# Shaping a nanobody against a Streptomyces YceI family protein

The target is a YceI family protein from Streptomyces, and the sequence used here may be just one domain of it.

Target sequence: MSGLYTIDRTRSTVGFSVHHAMASHAQGEFTEFEGLIKIGGNRSRSEAYLSVQTYSAETGSPSLNAQVSGAEFLDATTFPLMSFRSNGYLDTRAERLRLSGFFRIKDIELPVPVDLAFVEASHDKRGQERVNFEGTVDLLSSDWGLDWATSPLSYKMRLRLGISAVRLDPARAA

The site combines a stretch of beta strands with neighboring loops, and it mixes hydrophobic, polar and charged side chains. The binder is a nanobody (VHH) of 113 residues, with three binding loops, CDR1 to CDR3, on a supporting framework.

Starting nanobody: EVQLVESGGGVVQPGGSLRLSCVASRIAKSYQTMAWYRQTPGNQRDWLATILYSDHPAYADSVKGRFTVSRDNAKNTVYLQMNSLRPEDTALYYCRDVSLGYWGQGTLVTVSS

Backbone model:
């Protein structure tokens, strides 16, 4: 299973919700994203990168889409991408890929751990190896200046990741 | 329907450099992942480098530090800068649109004195 994988956008999801306390203010998914996952034979050498087009927020409501991508929140015109890049590995357990890294949203980049559960490995119709992960990431929106109003309350943004990735390098027998 | 055309291959001495280009025949979707592979006779194609639309690259260990992948999305072109070339780098080099599964026809690189 060690190797380099590219995220298959057609089989993956990057869901999001923006909420305060128990109330949801926006829910949807980002439909345009890409990424790479390196699974090291030494798990401490595992790496991940995710890039998301901020214009691609889809909530089912055009007005809410515009609010999420607009200047008061993600400001997609000025900041077309948000991204995660790993810089380390936090846990060596076999069923988890727990990475330290940085989320960049707008012009702010902050450390955030990402914890992905391994779901399965398989082969696609072309015989290429595929791996599936899932996980959630919680972000405090005010840390990236993502407050919509003069309210003193901070919103939480949860990302729900369902990642399917296809192997780029050939599997090597020892 | 996308056609990929590699160019820039040729004969070079050990230690030399070459830059390969891969031009797509039409504008691809803005999130296309592109990659470079190489092949010697009788062997499968080996992955060398990948570049995301956002310019984020990844490299095989065998070429890391010597090869650099880049792209110019305005020109629908991906490049492979190959430095410190060795005789074992002699191969047919292919670009690939990983998202769509298309391959170019390849460009030959020969490293010999």
């Amino acid at each position: 299973m060690s190797g380099l994988y590219t995220i298959d956008r057609t089989r993956s999801t990057v869901g999001f919700s923006v909420h305060h306390a128990m109330a949801s203010h926006a829910q949807g998914e980002f439909t345009e994203f890409e990424g790479l996952i390196k699974i090291g034979g030494n798990r401490s050498r595992s790496e991940a990168y995710l890039s998301v087009q901020t214009y691609s927020a889809e909530t089912g409501s055009p007005s809410l889409n515009a609010q999420v991508s607009g200047a008061e929140f993600l400001d997609a015109t000025t900041f077309p991408l948000m991204s995660f890049r790993s810089n380390g590995y936090l846990d060596t357990r076999a069923e988890r890929l727990r990475l330290s890294g940085f989320f960049r949203i707008k012009d702010i980049e902050l450390p955030v751990p990402v914890d992905l559960a391994f779901v399965e490995a398989s082969h696609d119709k072309r015989g290429q190896e595929r791996v599936n992960f899932e996980g959630t990431v919680d972000l405090l929106s005010s840390d990236w200046g993502l407050d919509w109003a003069t309210s003193p309350l901070s919103y939480k943004m949860r990302l729900r990741l369902g990642i399917s990735a296809v192997r780029l390098d050939p599997a090597r027998a020892a | 329907e996308v056609q990929l055309v590699e160019s820039g291959g040729g004969v070079v001495q050990p230690g030399g450099s070459l830059r390969l280009s891969c031009v797509a025949s039409r504008i691809a979707k803005s999130y296309q992942t592109m990659a470079w592979y190489r092949q010697t006779p009788g062997n499968q194609r080996d992955w060398l480098a990948t570049i995301l639309y956002s310019d984020h690259p990844a490299y095989a260990d065998s070429v890391k530090g010597r090869f650099t992948v880049s792209r110019d999305n305005a020109k629908n072109t991906v490049y492979l800068q190959m430095n410190s070339l060795r005789p074992e780098d002699t191969a047919l080099y292919y670009c690939r649109d990983v998202s769509l599964g298309y391959w170019g026809q390849g460009t030959l690189v020969t490293v010999s004195s």

Residues are numbered sequentially along each chain, not by an antibody scheme. All structures and binding outcomes here are computed, and none has been checked by experiment. Each variant adds a mutation to the incumbent, the best design up to that point, and is compared with it.

## CDR1 and CDR2 along the target's strands

Q: Is predicted binding to the target diminished in the Ala58Leu variant?

A: Yes, greatly diminished. Ala58, in the binder's CDR2, rests against target Leu4. With leucine there, the complex has no reliable modelled arrangement, so no new contacts can be described. A larger hydrophobic side chain might seem a good partner for Leu4, but there is probably too little room for it. Ala58 stays.

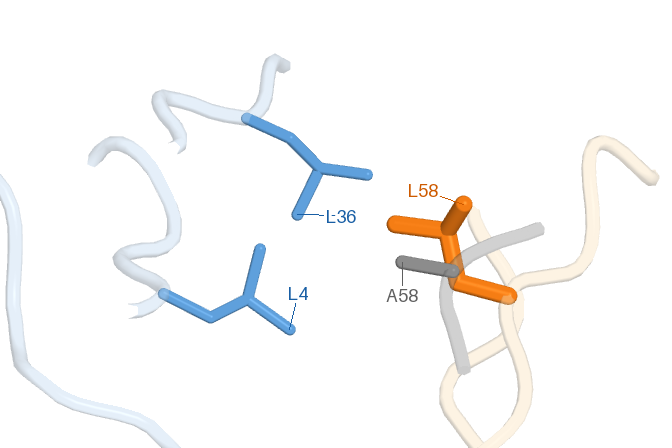
Ala58Leu is shown near target Leu4 and Leu36, with the old side chain gray, the new one orange and the target's residues blue. The close-ups each come from a single predicted structure, whose polar contacts are dashed; the description keeps to bonds found in a majority of the models.

Q: Would you expect Ser30Leu to help this binder engage the target?

A: No, it should hinder engagement. Ser30 in CDR1 only grazes target Glu32, and the leucine variant cannot be placed on the target with confidence. A small polar group may suit the neighborhood of an acid better than a greasy one, though so faint a contact explains little. The serine is kept.

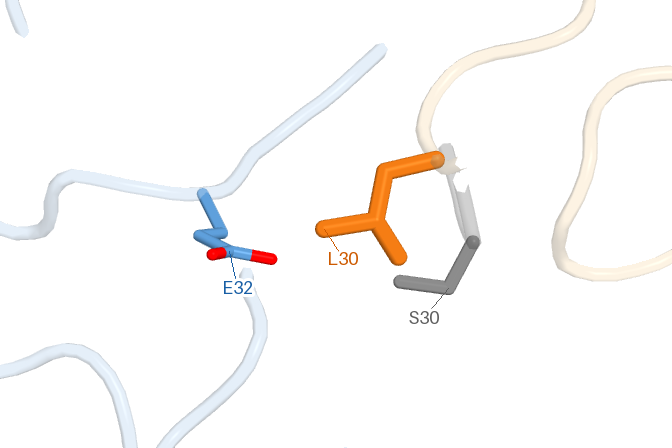
Ser30Leu is shown with target Glu32.

Q: In the model, does Ser54Asn help or hurt?

A: It hurts. Ser54 in CDR2 hydrogen-bonds to target Glu34, through both backbone and side chain. Asparagine can also form hydrogen bonds, but it is longer, and this variant yields no dependable structure of the complex. The contacts therefore cannot show what causes the drop. The incumbent is unchanged.

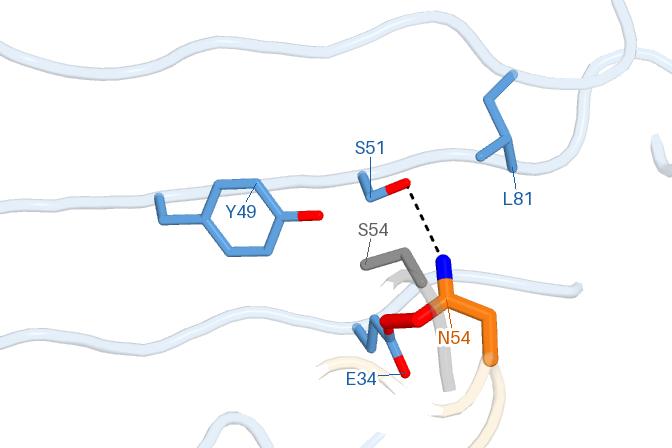
Ser54Asn is shown with target Glu34, Tyr49 and Ser51.

Q: Is modelled binding diminished in the Tyr31Gln variant?

A: No, it is about the same. Tyr31 in CDR1 lies against target Arg9, while glutamine lies against target Glu32 and Gln53 instead. Trading an aromatic ring beside an arginine for an amide among polar partners appears to be an even exchange. With no clear gain, Tyr31 remains.

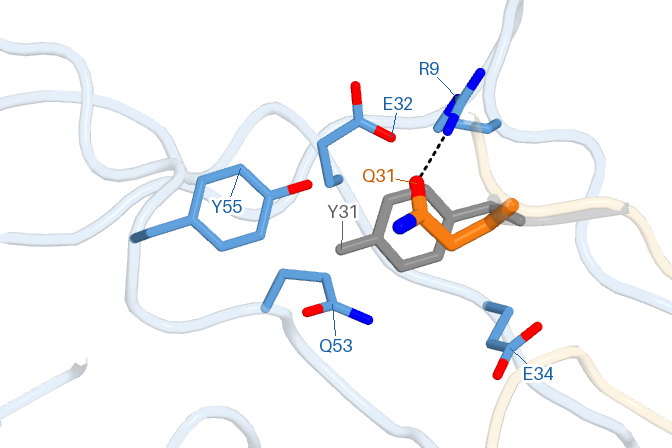
Tyr31Gln is shown with target Arg9, Glu32 and Gln53.

Q: Would you expect His56Leu to help the binder engage the target?

A: No, it is predicted to hinder engagement. His56 in CDR2 sits against the ring of target Tyr49, and so does leucine. Elsewhere, binder Thr33 gains contact with target Thr6, and binder Arg96 gains a hydrogen bond to target Gln128. Since nothing obvious is lost, the contacts do not explain the decline. His56 is retained.

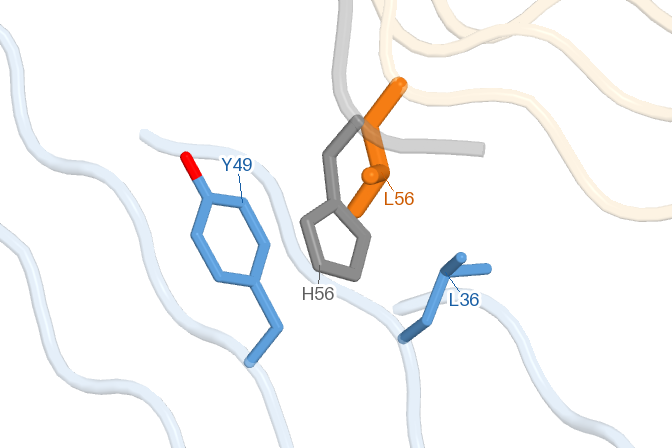
His56Leu is shown with target Leu36 and Tyr49.

## Around target Gln128 and Leu168

Q: Is Arg96Ile predicted to help or hurt?

A: It hurts. Arg96 in CDR3 makes only a glancing contact with target Gln128, yet replacing it leaves the binding geometry uncertain. Isoleucine lacks arginine's reach, charge and hydrogen-bond donors, any of which could matter here. A residue that looks marginal in one structure is not necessarily free to change. Arg96 stays.

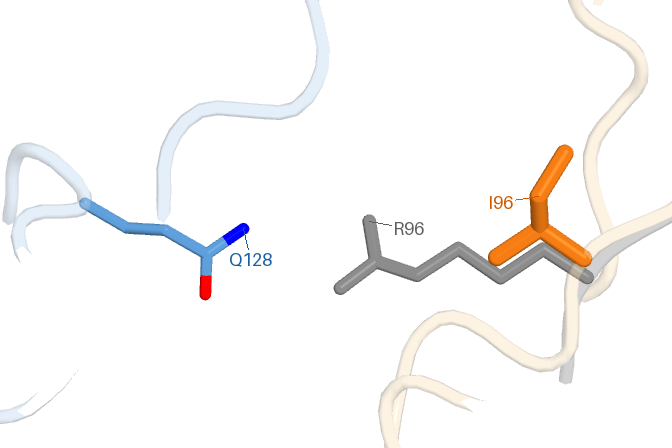
Arg96Ile is shown with target Gln128.

Q: Is computed binding diminished in the Thr50Phe variant?

A: Yes, sharply. Thr50 in CDR2 nestles against target Leu168, a residue also touched by binder Trp47 and Val98. With phenylalanine, no convincing complex emerges. The likely reason is crowding, since a large rigid ring needs much more space than threonine in a patch that is already occupied. The mutation is dropped.

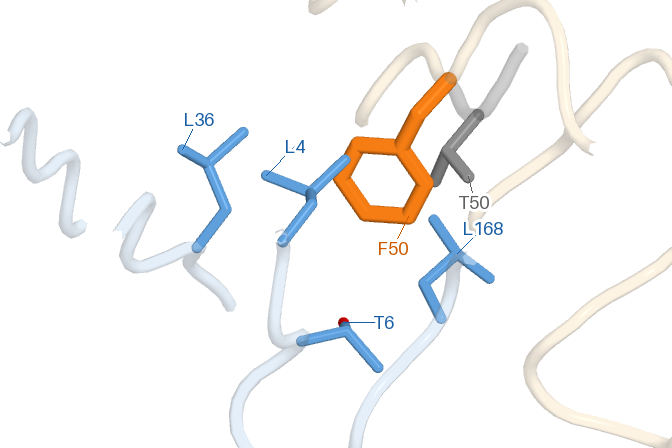
Thr50Phe is shown with target Leu4, Thr6, Leu36 and Leu168.

Q: Would you expect Gly101Asp to help this binder engage the target?

A: Yes, it should help. Gly101 in CDR3 has no lasting contact with the target, whereas aspartate forms a salt bridge with target Arg126. Placing a negative charge within reach of this positive loop residue plausibly contributes to the gain, and no existing contact is given up. The Gly101Asp variant becomes the incumbent.

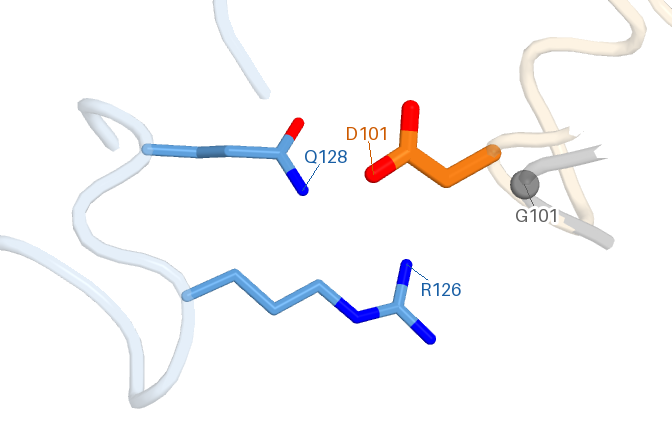
Gly101Asp is shown with target Arg126 and Gln128.

## CDR2 against target Leu36 and Tyr49

Q: By the prediction, does His56Tyr help or hurt?

A: It helps. Binder His56 touches target Tyr49, and tyrosine keeps that contact while extending to target Leu36. The larger ring may fit this hydrophobic patch better. Hydrophobicity alone is unlikely to be the reason, given that leucine fared worse than histidine here. The incumbent now carries Gly101Asp + His56Tyr.

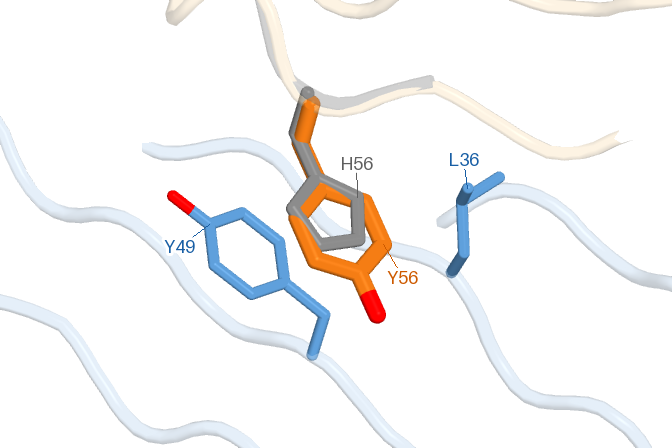
His56Tyr is shown with target Leu36 and Tyr49.

Q: Is predicted binding diminished in the Leu52Phe variant?

A: Yes, diminished. Leu52 in CDR2 lies across target Glu34, Gly35, Leu36 and Tyr49. Phenylalanine covers the same residues, but its neighbors suffer: binder Thr50 leaves target Leu168, binder Ser54 loses its side-chain hydrogen bond to target Glu34, and binder Tyr56 leaves target Leu36. A new hydrogen bond from binder Thr33 to Glu34 does not compensate. The ring seems to disturb a close fit, so Leu52 stays.

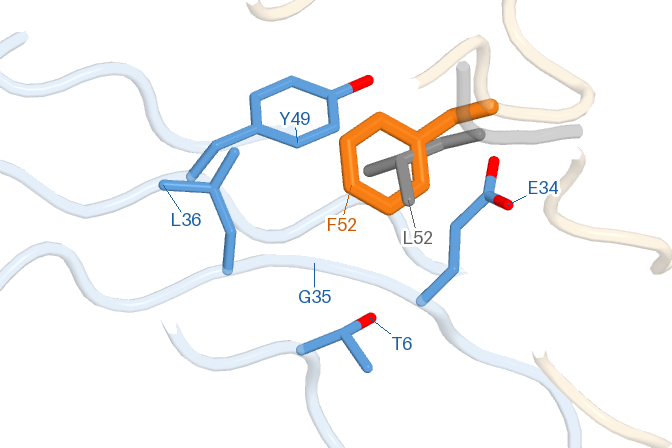
Leu52Phe is shown with target Glu34, Gly35, Leu36 and Tyr49.

Q: Would you expect Ala58Val to help the binder engage the target?

A: No, it should hinder engagement. In this incumbent, binder Ala58 just brushes target Leu4 and Leu36. Valine presses against both, and framework Tyr37 of the binder gains contact with target Pro170. The extra contact brings no benefit, and together with the leucine result this suggests that added bulk strains the fit. Alanine is kept.

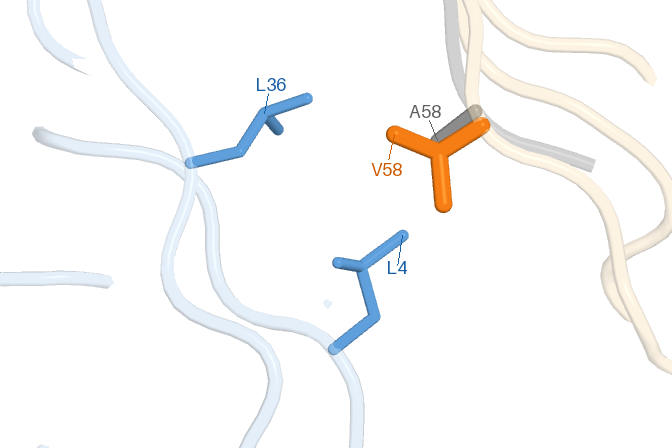
Ala58Val is shown with target Leu4 and Leu36.

Q: Is Leu52Ile expected to help or hurt?

A: It hurts, by a wide margin. Isoleucine keeps binder Leu52's contacts with target Glu34, Leu36 and Tyr49 but loses target Gly35, while binder Thr33 picks up target Thr6. The two side chains are isomers, with isoleucine branching nearer the backbone, so shape probably matters here. The modest change in contacts does not fully account for so large a drop. Leu52 remains.

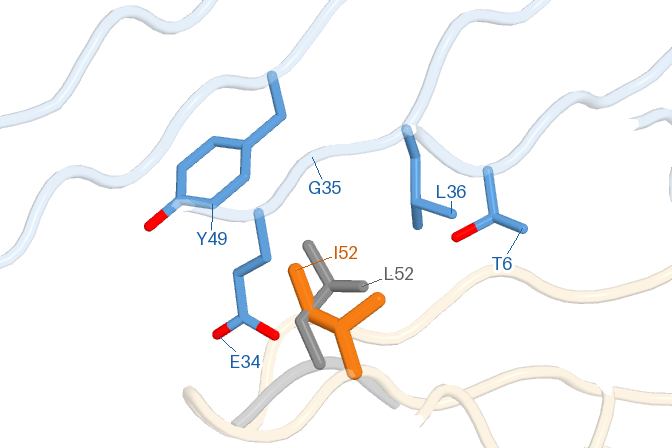
Leu52Ile is shown with target Glu34, Gly35, Leu36 and Tyr49.

## CDR3 and CDR2 on their respective patches

Q: Is modelled binding diminished in the Ser99Ile variant?

A: No, it is enhanced. Ser99 in CDR3 makes no consistent contact, while isoleucine settles against target Asp8. Binder Thr33 and Val98 also gain contact with target Thr6, and binder Tyr37 with target Leu168. The salt bridge from binder Asp101 to target Arg126 disappears, so the closer packing appears to outweigh it. The incumbent becomes Gly101Asp + His56Tyr + Ser99Ile.

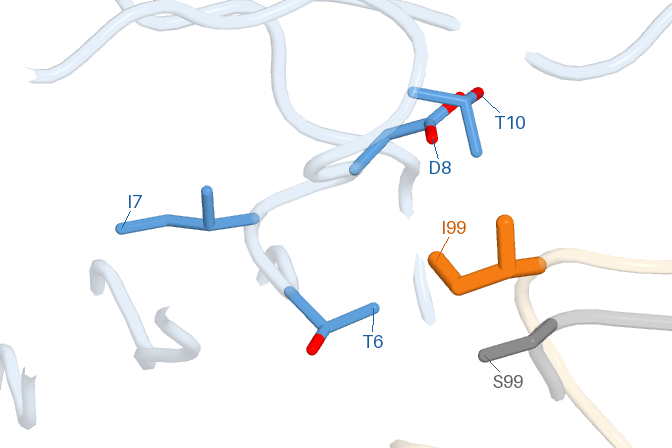
Ser99Ile is shown with target Thr6, Ile7, Asp8 and Thr10.

Q: Would you expect Tyr56Ile to help this binder engage the target?

A: No, predicted engagement seems unaffected. Binder Tyr56 touches target Leu36 and Tyr49, and isoleucine touches only Tyr49. Neither an aromatic ring nor the Leu36 contact is therefore essential in this background. The contacts do not reveal why isoleucine is tolerated when leucine was unfavorable in an earlier design. Tyr56 stays.

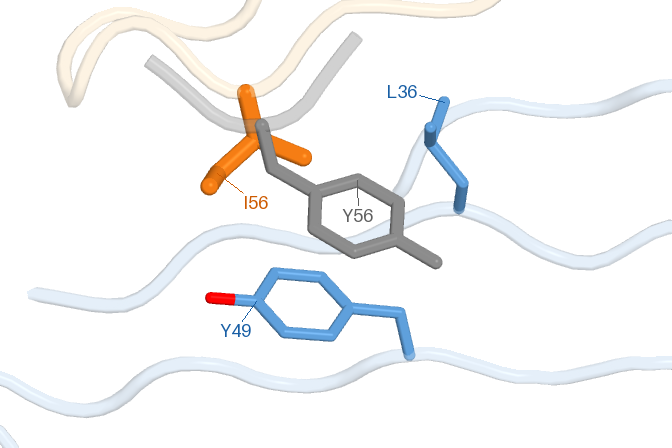
Tyr56Ile is shown with target Leu36 and Tyr49.

Q: In the model, does Arg96Trp help or hurt?

A: It hurts. Binder Arg96 now hydrogen-bonds to target Gln128, whereas tryptophan merely leans on it. Binder Asp101 regains its salt bridge with target Arg126 but loses contact with Gln128, and binder Tyr37 no longer packs against target Leu168. With isoleucine also unfavorable, this position seems to prefer a long, flexible, charged side chain. Arg96 is retained.

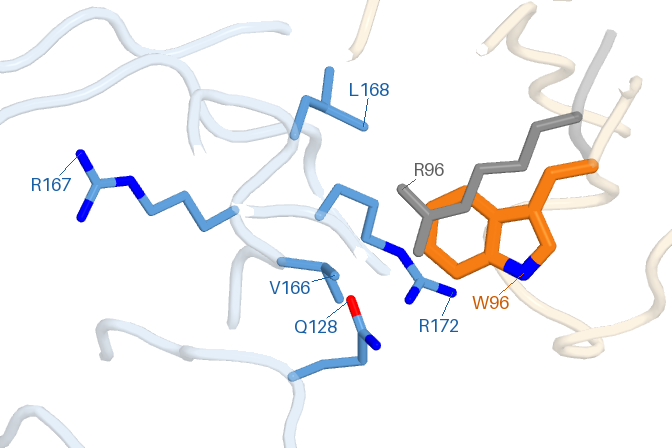
Arg96Trp is shown with target Gln128, Val166, Arg167 and Leu168.

Q: Is predicted binding diminished when Ser54Asn is made in the present incumbent?

A: No, it is enhanced. Binder Asn54 keeps the backbone hydrogen bond to target Glu34 and packs against that residue in place of serine's side-chain bond. Its amide also hydrogen-bonds to target Tyr49 and Ser51, although binder Tyr37 gives up its packing against target Leu168.

The same mutation was unfavorable in the starting design. The intervening mutations may let the complex settle so that the amide finds its partners, but no variant isolates which of them matters. Ser54Asn joins the incumbent.

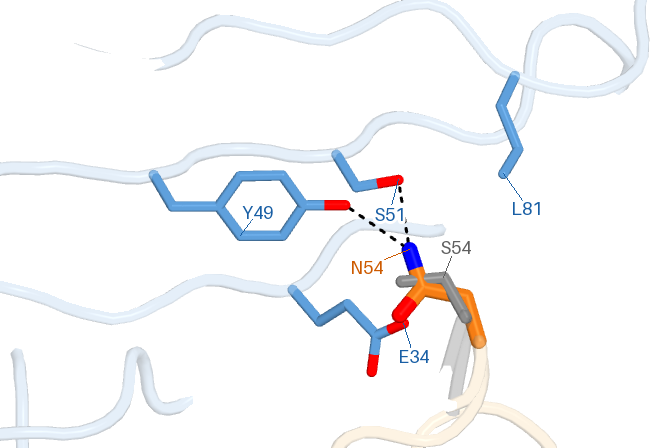
Ser54Asn is shown with target Glu34, Tyr49, Ser51 and Leu81.

Q: Would you expect Ile99Glu to help the binder engage the target?

A: No, it should hinder engagement. Binder Ile99 rests on target Asp8, while glutamate loses that contact and only skims target Arg9. An acid might be expected to pair with the arginine, but no salt bridge forms. Lost packing and repulsion from Asp8 are plausible causes of the decline. Ile99 is kept.

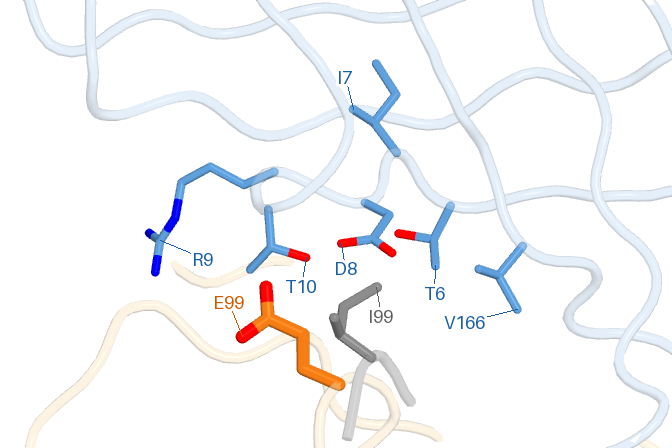
Ile99Glu is shown with target Asp8, Arg9 and Thr10.

## The whole interface

The best design overall carries Ser54Asn + His56Tyr + Ser99Ile + Gly101Asp. Its predicted binding is far better than that of the starting nanobody, and its interface is modelled with confidence.

Final nanobody: EVQLVESGGGVVQPGGSLRLSCVASRIAKSYQTMAWYRQTPGNQRDWLATILYNDYPAYADSVKGRFTVSRDNAKNTVYLQMNSLRPEDTALYYCRDVILDYWGQGTLVTVSS

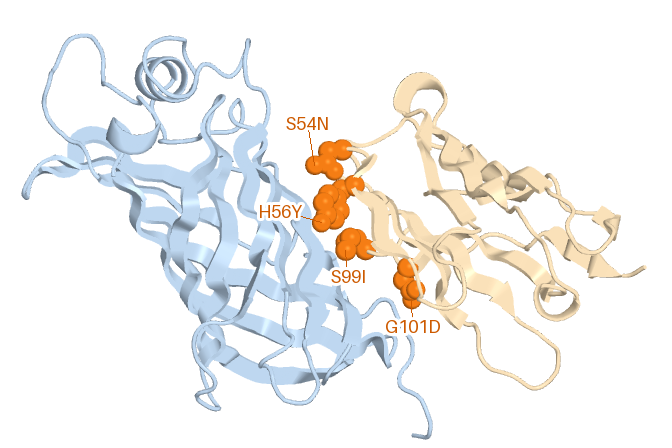
The final complex is shown with the target pale blue, the binder pale orange and the side chains that differ from the start as orange spheres.

## What this target wants from a binder

On the target strands bearing Glu34, Leu36 and Tyr49, the predictions favor a closely fitted CDR2. Binder position 52 needs leucine's shape, and the backbone at binder positions 53 and 54 hydrogen-bonds to Glu34. Tyrosine suits binder position 56, with isoleucine about as good. Asparagine at 54 adds bonds to target Tyr49 and Ser51, but is favored only alongside the other retained mutations.

Around target Leu4 and Leu168, the predictions favor compact binder residues, Thr50 and Ala58. Framework Trp47 packs here and framework Tyr37 hydrogen-bonds to the Leu168 backbone, while binder Thr33 and Val98 meet target Thr6, though none of these four was varied.

In CDR3, the favored side chains are arginine at 96 for hydrogen bonding to target Gln128, a hydrophobic isoleucine at 99 against target Asp8, and aspartate at 101. That aspartate ends up against Gln128, so its salt bridge to target Arg126 appears dispensable.

The predictions argue against added bulk at binder positions 50 and 58, phenylalanine or isoleucine at 52, leucine at 30 or 56, hydrophobic replacements for Arg96, and glutamate at 99. Throughout, they favor side chains that fit without displacing their neighbors over those that simply touch more of the target.